Side-chain replacements in a minibinder for a Bacteroidales exoribonuclease-like protein

The target is the 3'-5' exoribonuclease Rv2179c-like domain-containing protein from Bacteroidales.

Target sequence: MSSIMIDIETLGRRNDAAIREVGLVAFNSDGTIISKRQLSVAPDVWNTCGRTFSGETVIWLLANPNIDTDFNCHSYSELISHVNEFVSSHLTIDGYIWSKGHMDIEVLKDLYETINIPLPWEFWQPRDLRTILDLAGDNVAPQTHRAIEDAEFQTDQLIRILASIKTTLNQ

Starting binder sequence: VREEFIALIRDTIARYGHLSPTDLGLLLALLASVPDQTDAEYRKLIKQLRVIAKRFQKDDEAANQ

Modelled complex:
Amino acid sequence: MSSIMIDIETLGRRNDAAIREVGLVAFNSDGTIISKRQLSVAPDVWNTCGRTFSGETVIWLLANPNIDTDFNCHSYSELISHVNEFVSSHLTIDGYIWSKGHMDIEVLKDLYETINIPLPWEFWQPRDLRTILDLAGDNVAPQTHRAIEDAEFQTDQLIRILASIKTTLNQ
Amino acid sequence: VREEFIALIRDTIARYGHLSPTDLGLLLALLASVPDQTDAEYRKLIKQLRVIAKRFQKDDEAANQ
């Protein structure tokens, strides 16, 4: 069983918001991280494929610059292709797509629908890390707003919590 | 006040858009996302953008030393 943690950084809060970064971390059931990938969308792509922006979000990013500049996606079709490759390589049918909250999955779904490409996972595979963090009482959430860094931190949180649950259940 | 905000965005792009592809992309995104807001909200946005532009000015001056 292999699962993926996704963190998506956007330029707004709507489902059609422009995506600027995607962080992907693959991990297996024993808590081992298998692979990591940072996808960074070039700025001239952001206003394509019907994407939208929030002025509040954009001003905040102008005031608090921490955006990855190693741009490796030069179209949203290319972003989707890289996401599909990572998912195909690392997600098993019995694994899950994890994200912190539902927005990241909905924003990605909107983009896939706009480009008319099906999502690379089954409808039952999404899971919400926020629910797990709330149940565990883990409310430490340092967000750097760098997609891969946030995805790595979220993966480590999940692995620790799942290991703790397993220990408790074996007692 | 909305036109004043738009004019400030365009001026910031004209003066400082060459410094960073990321900042240019953000300024263009801001121009594309100017919402219907009250005059009070636009004045807040103008204040925020003037602070950001002063930082760009400092960065530009430092790069030319």
């Amino acid at each position: 069983m292999s699962s993926i943690m996704i963190d998506i950084e956007t330029l707004g809060r709507r489902n059609d918001a422009a995506i600027r970064e995607v962080g992907l971390v693959a991990f297996n059931s024993d808590g081992t991280i298998i692979s990591k990938r940072q996808l960074s969308v070039a700025p001239d792509v952001w206003n394509t494929c019907g994407r939208t922006f929030s002025g509040e979000t954009v001003i905040w990013l102008l005031a608090n610059p921490n955006i990855d500049t190693d741009f490796n996606c030069h179209s949203y079709s290319e972003l989707i292709s890289h996401v599909n490759e990572f998912v195909s390589s690392h997600l098993t049918i019995d694994g899950y797509i994890w994200s912190k909250g539902h927005m990241d999955i909905e924003v990605l779904k909107d983009l896939y629908e706009t480009i008319n490409i099906p999502l690379p996972w089954e409808f039952w595979q999404p899971r919400d890390l926020r629910t797990i963090l709330d149940l565990a009482g883990d409310n430490v959430a340092p967000q750097t707003h760098r997609a891969i860094e946030d995805a790595e931190f979220q993966t480590d949180q999940l692995i620790r919590i799942l290991a703790s649950i397993k220990t408790t259940l074996n007692q | 006040v909305r036109e004043e905000f738009i004019a400030l965005i365009r001026d910031t792009i004209a003066r400082y858009g060459h410094l960073s592809p990321t900042d240019l992309g953000l300024l263009l995104a801001l121009l594309a996302s100017v919402p219907d807001q009250t005059d009070a909200e636009y004045r807040k946005l103008i204040k925020q953008l003037r602070v950001i532009a002063k930082r760009f000015q400092k960065d530009d001056e430092a790069a030319n030393q």

All structures and binding effects described here are computed, with none measured in an experiment.

The first round makes the replacement A29L in the binder's second helix, where Ala29 rests against the target's Phe53 and Val58. What does a larger hydrophobic side chain do here?

It is predicted to weaken binding greatly, so the starting design remains the incumbent, the best so far and the basis for the next round. The variant cannot be placed reliably on the target. Alanine probably allows a close approach that leaves no room for leucine.

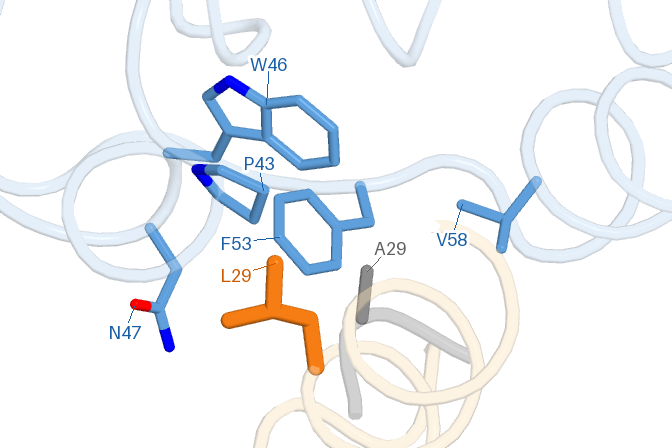
A29L near the target's Phe53 and Val58, with the old side chain gray, the new one orange and target residues blue. Throughout, dashed lines are the polar contacts of just the one model drawn; the discussion ignores those that don't recur across predictions.

Leu26, on the same binder helix, touches the target's Trp46, Val58, Leu61, Leu62 and Ile67. How does its isomer fare in L26I?

Predicted binding is much weaker, and no dependable arrangement of the complex emerges. Isoleucine is just as hydrophobic but branches nearer the backbone, which suggests that this cluster of target residues is sensitive to shape.

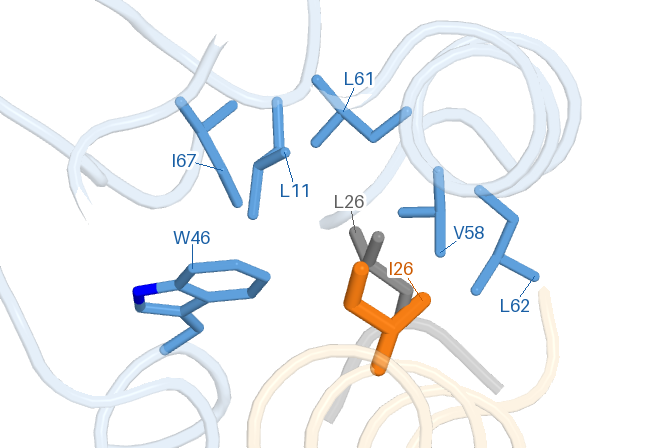
L26I among the target's Trp46, Val58, Leu61, Leu62 and Ile67.

One turn along, the binder's Leu30 lies over the target's Gly55, Val58 and Ile59. What follows when L30V shortens it?

The replacement is predicted to weaken binding sharply. Valine keeps only the contact with Val58. Glycine has no side chain, so the target surface probably dips at Gly55, and valine seems too short to reach it.

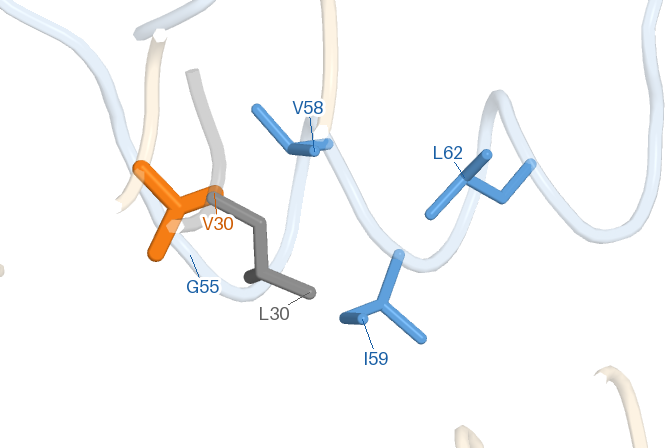
L30V facing the target's Gly55, Val58 and Ile59.

A29Y puts an aromatic ring where the binder's Ala29 meets the target's Phe53 and Val58. How is it received?

Predicted binding is far weaker, and the binder's position becomes uncertain. Aromatic rings can pack well together, but they need space, and tyrosine, like leucine before it, probably crowds a gap sized for a methyl group.

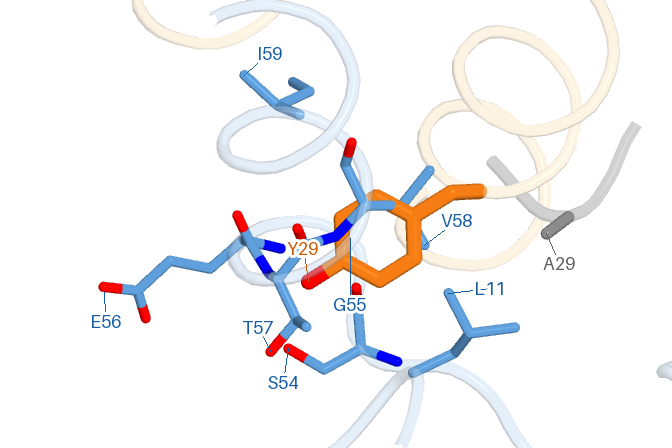
A29Y laid onto the earlier design's pose, near the target's Ser54, Gly55 and Val58.

Phe5, in the binder's first helix, makes no lasting contact with the target. What does F5Y do by adding a hydroxyl group?

It is predicted to weaken binding greatly, leaving no trustworthy model of the complex. Target contacts do not explain this. One possibility is that the polar group disturbs packing between the binder's own helices.

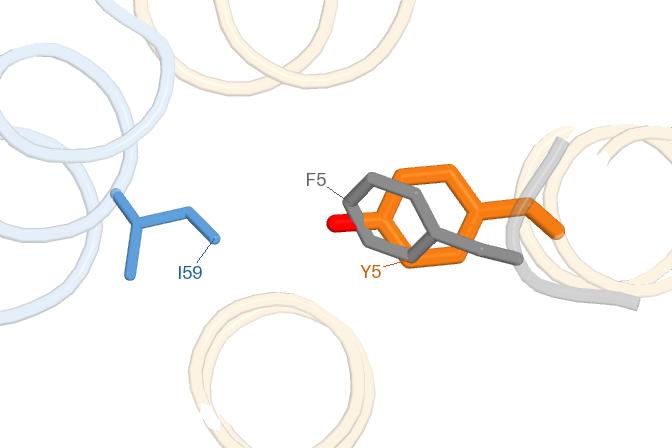
F5Y laid onto the earlier design's pose, with the target's Ile59.

What happens when L30G removes the binder side chain that covers the target's Gly55, Val58 and Ile59?

Predicted binding is much weaker. The binder sits differently on the target, with Gly30 only grazing the target's Phe53 and Val58. Lost hydrophobic packing is the likely cause, and glycine's flexibility may also loosen the helix.

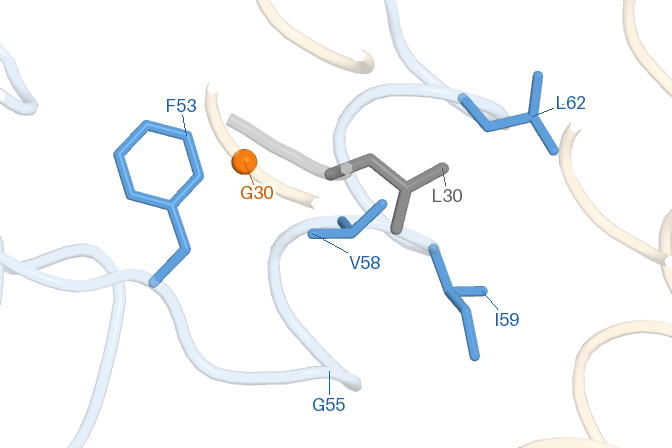
L30G with the target's Phe53, Gly55, Val58 and Ile59.

Asp23, early in the binder's second helix, just brushes the target's Leu62. How does D23I, which trades a charge for a branched hydrocarbon, compare with the incumbent?

It is predicted to strengthen binding, and this variant becomes the incumbent. Ile23 settles against the target's Ile67, and the binder's Phe56 now meets the target's Leu62. Meanwhile the binder's Leu26 and Leu45 lose touch with the target's Ile67 and Ile59, respectively. A nonpolar side chain probably suits this oily edge better than a carboxylate, which is costly to withdraw from water.

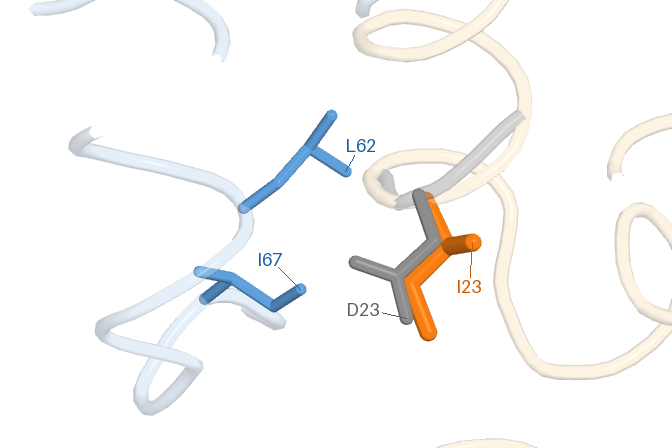
D23I beside the target's Leu62 and Ile67.

With D23I carried forward, this round tries R2K in the binder's first helix, where Arg2 has no regular partner on the target. Does the kind of positive side chain matter?

Predicted binding is essentially unchanged, and the incumbent stays. Lys2 finds no steady partner either, as might be expected of a swap that keeps the charge and lies outside the interface.

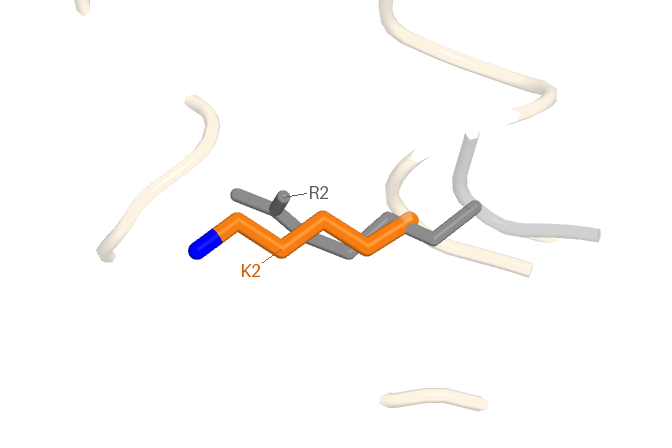
R2K, with no target residue near enough to be drawn.

In the incumbent, Leu26 contacts the target's Trp46, Val58, Leu61 and Leu62. What comes of the smaller, more polar side chain in L26T?

Predicted binding is far weaker. The binder shifts, bringing Thr26 against the target's Pro43 and Trp46. Its Leu27 and Leu28 pick up contacts, but its Ala29 leaves the target's Phe53 and Val58, and its Leu30 leaves the target's Gly55. Threonine apparently cannot fill leucine's place and hold the helix in register.

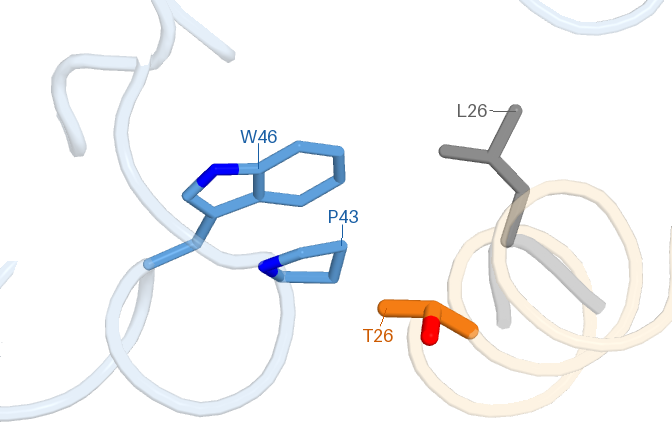
L26T near the target's Pro43 and Trp46, with the old binder laid onto the new pose.

Ser33, at the far end of the binder's second helix, leans on the target's Phe53. What if S33F sets a second ring there?

The replacement is predicted to weaken binding. Phe33 still touches Phe53, but the binder's Ile23, Ala29 and Leu30 lose their respective contacts with the target's Ile67, Val58 and Gly55. The bulky ring may nudge the rest of the helix out of its close fit.

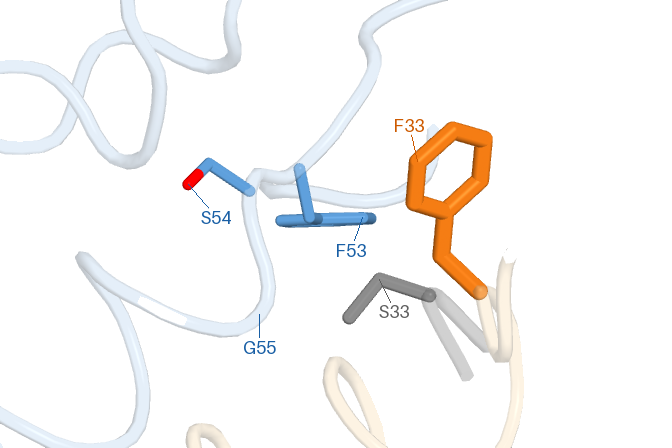
S33F beside the target's Phe53, Ser54 and Gly55.

Ser20 sits in the loop before the binder's second helix and lightly touches the target's Ile67. How does the more hydrophobic S20V fare?

Predicted binding is weaker. Val20 only skims the target's Ile67 and Thr69, although the binder's Leu45 regains the target's Ile59. The contacts offer no clear explanation; serine may simply suit the turn into the helix better.

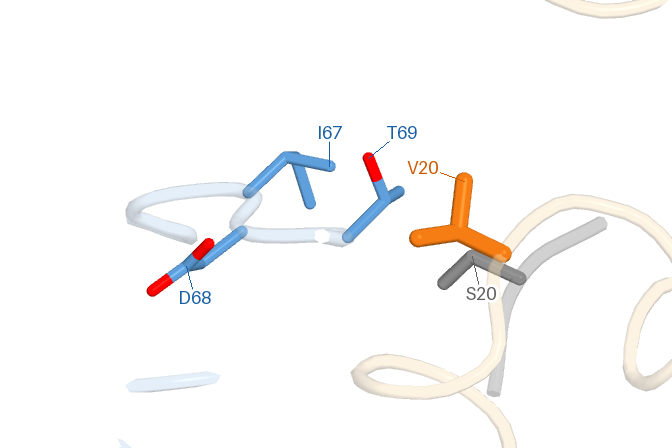
S20V near the target's Ile67, Asp68 and Thr69.

L26H brings a polar ring to the spot where the binder's Leu26 meets the target's Trp46, Val58, Leu61 and Leu62. What is the effect?

It is predicted to weaken binding severely. The binder adopts another orientation, in which His26 lies against the target's Pro43. Histidine's flat shape and need for hydrogen bonds are probably a poor match for the hydrophobic cluster.

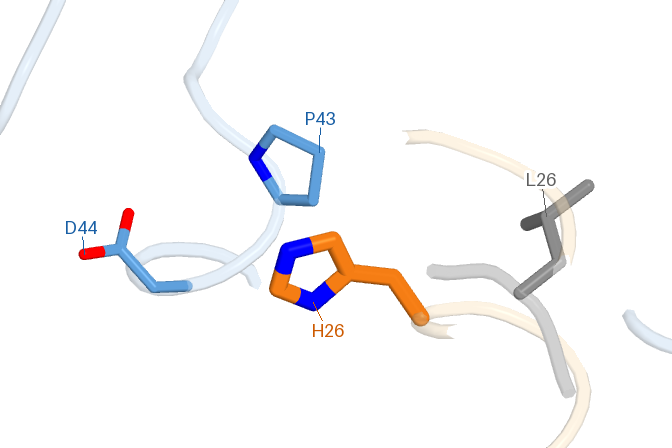
L26H near the target's Pro43 and Asp44, with the old binder laid onto the new pose.

The binder's Ile23 rests on the target's Ile67. What does I23F do by making this side chain aromatic?

Predicted binding is weaker than with isoleucine. Phe23 contacts the target's Leu62 instead. The binder gains contacts with the target's Asp68, through Pro21 and a backbone hydrogen bond from Thr22, and its Leu45 reaches the target's Ile59. However, its Gln48 and Phe56 lose the target's Ile59 and Leu62. The ring may compete with Phe56 for the same surface.

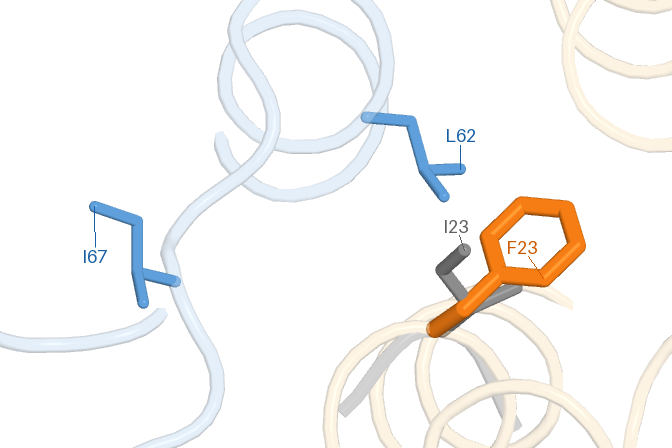
I23F with the target's Leu62 and Ile67.

S33D places a negative charge where the binder's Ser33 touches the target's Phe53. How does the design respond?

Predicted binding stays about the same, and the incumbent keeps its serine. Asp33 lies against Phe53 and forms a hydrogen bond to its backbone, while the binder's Ala29 and Ala32 part from the target's Val58 and Phe53, respectively. The new bond and the lost packing may roughly cancel.

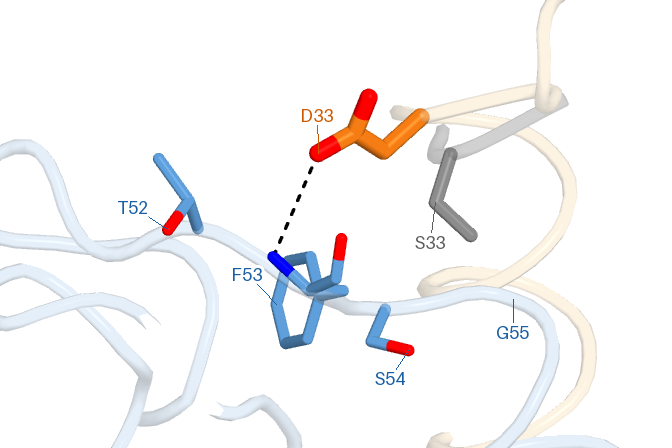
S33D beside the target's Thr52, Phe53 and Ser54.

Phe56, late in the binder's third helix, lies against the target's Leu62. What happens with F56P?

This replacement is predicted to weaken binding. Pro56 has no persistent target contact, and the binder's Ile23 loses the target's Ile67, though its Leu45 gains the target's Ile59. Proline removes the aromatic ring and also tends to disrupt helices, and either effect could be responsible.

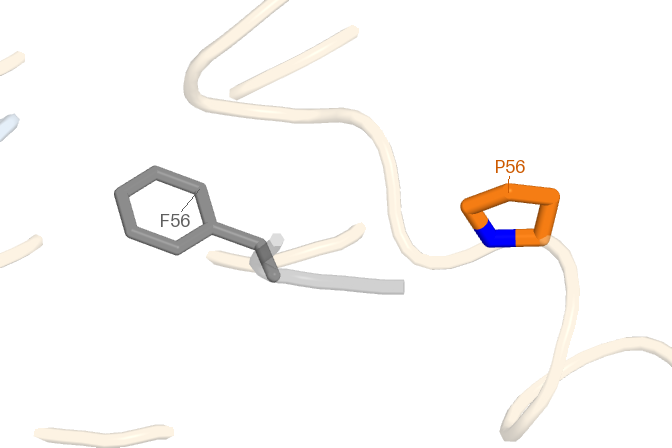
F56P, with the old binder laid onto the new pose and no target residue close enough to draw.

How does L30S fare, with a small polar side chain where the binder's Leu30 spans the target's Gly55, Val58 and Ile59?

Predicted binding is much weaker. Ser30 makes only glancing contact with Val58 and Ile59. Together with valine and glycine, it suggests that this position needs a hydrophobic side chain with leucine's reach.

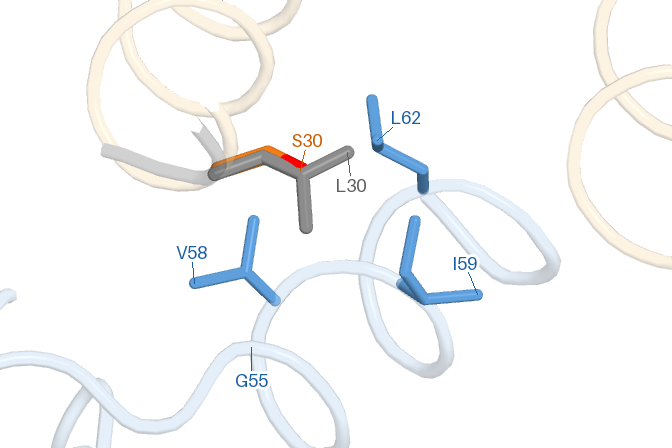
L30S opposite the target's Gly55, Val58 and Ile59.

Leu27, in the binder's second helix, touches the target's Leu62. What does enlarging it through L27F bring?

It is predicted to weaken binding. Phe27 keeps the contact with Leu62, while the binder's Ala29 loses the target's Val58 and its Leu45 gains the target's Ile59. The rigid ring finds no additional partner and may disturb how the helix sits.

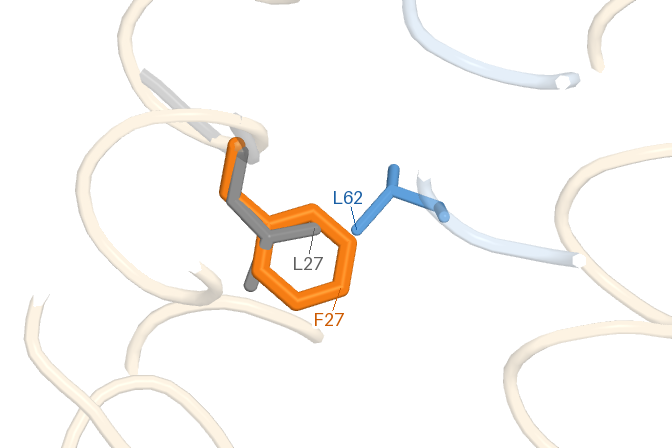
L27F next to the target's Leu62.

L26V keeps the binder's position 26 hydrophobic but trims a carbon from the side chain that meets the target's Trp46, Val58, Leu61 and Leu62. What is the result?

Predicted binding is far weaker, with no reliable placement of the binder. Valine is shorter than leucine and branches next to the backbone, so it probably cannot extend into the cluster in the same way.

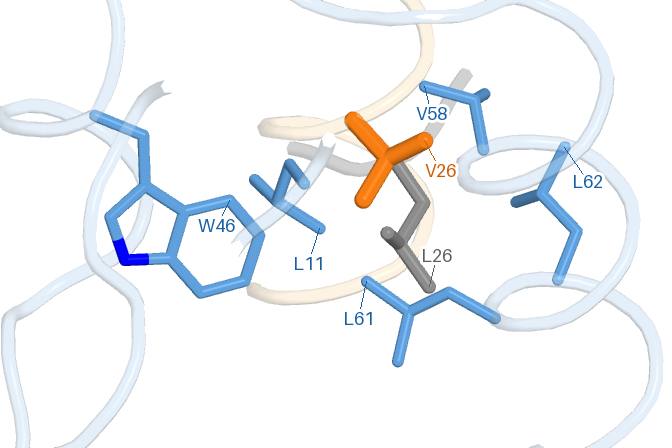
L26V among the target's Trp46, Val58, Leu61 and Leu62.

Tyr42, early in the binder's third helix, has no consistent contact with the target. What does Y42M do by substituting a slimmer, flexible side chain?

It is predicted to strengthen binding and joins D23I in the incumbent. Met42 has no steady target contact either, but the binder's Leu45 now meets the target's Gly55 and Ile59, and its Leu49 also reaches Ile59. Its Ile23 loses the target's Ile67. The effect appears indirect: methionine may let the binder's helices repack so that the third lies closer to the target.

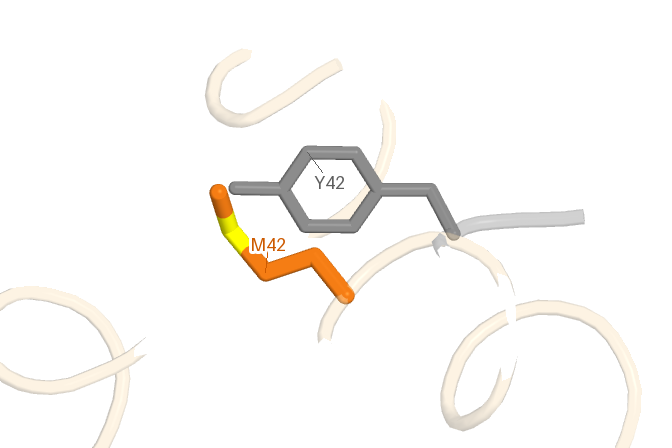
Y42M, with no target residue within drawing distance.

The best design overall is D23I+Y42M. Its predicted binding is far stronger than that of the starting design, and its interface is modelled with confidence.

Final binder sequence: VREEFIALIRDTIARYGHLSPTILGLLLALLASVPDQTDAEMRKLIKQLRVIAKRFQKDDEAANQ

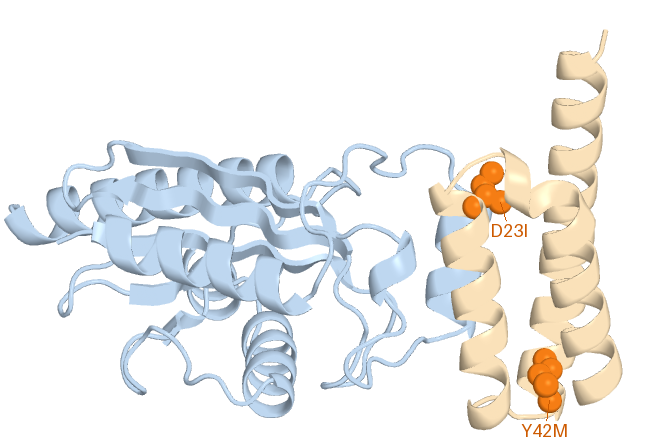
The whole final complex, with the target pale blue, the binder pale orange and the side chains of D23I+Y42M as orange spheres.

What, then, does this target want from a binder?

The predictions favor a closely fitted hydrophobic face, centered on the binder's second helix. They call for leucine at position 26, against the target's Trp46, Val58, Leu61 and Leu62, and at position 30, over the target's Gly55 and Val58. Binder position 29 does best with a small alanine beside the target's Phe53 and Val58. Among the residues tried, leucine is preferred at binder position 27 and isoleucine at 23, while 33 accepts serine or aspartate.

On the binder's third helix, Leu45, Gln48, Leu49 and Ile52 gather around the target's Ile59, and the binder's Arg55 forms hydrogen bonds to the target backbone at Leu62 and Ala63, though none of these binder positions is varied here. Around the main contacts, the predictions favor Met42, Phe5, Ser20 and Phe56 in the binder. They argue against shorter, polar or differently branched side chains at 26 and 30, added bulk at 29, phenylalanine at 23, 27 or 33, tyrosine at 5 and proline at 56.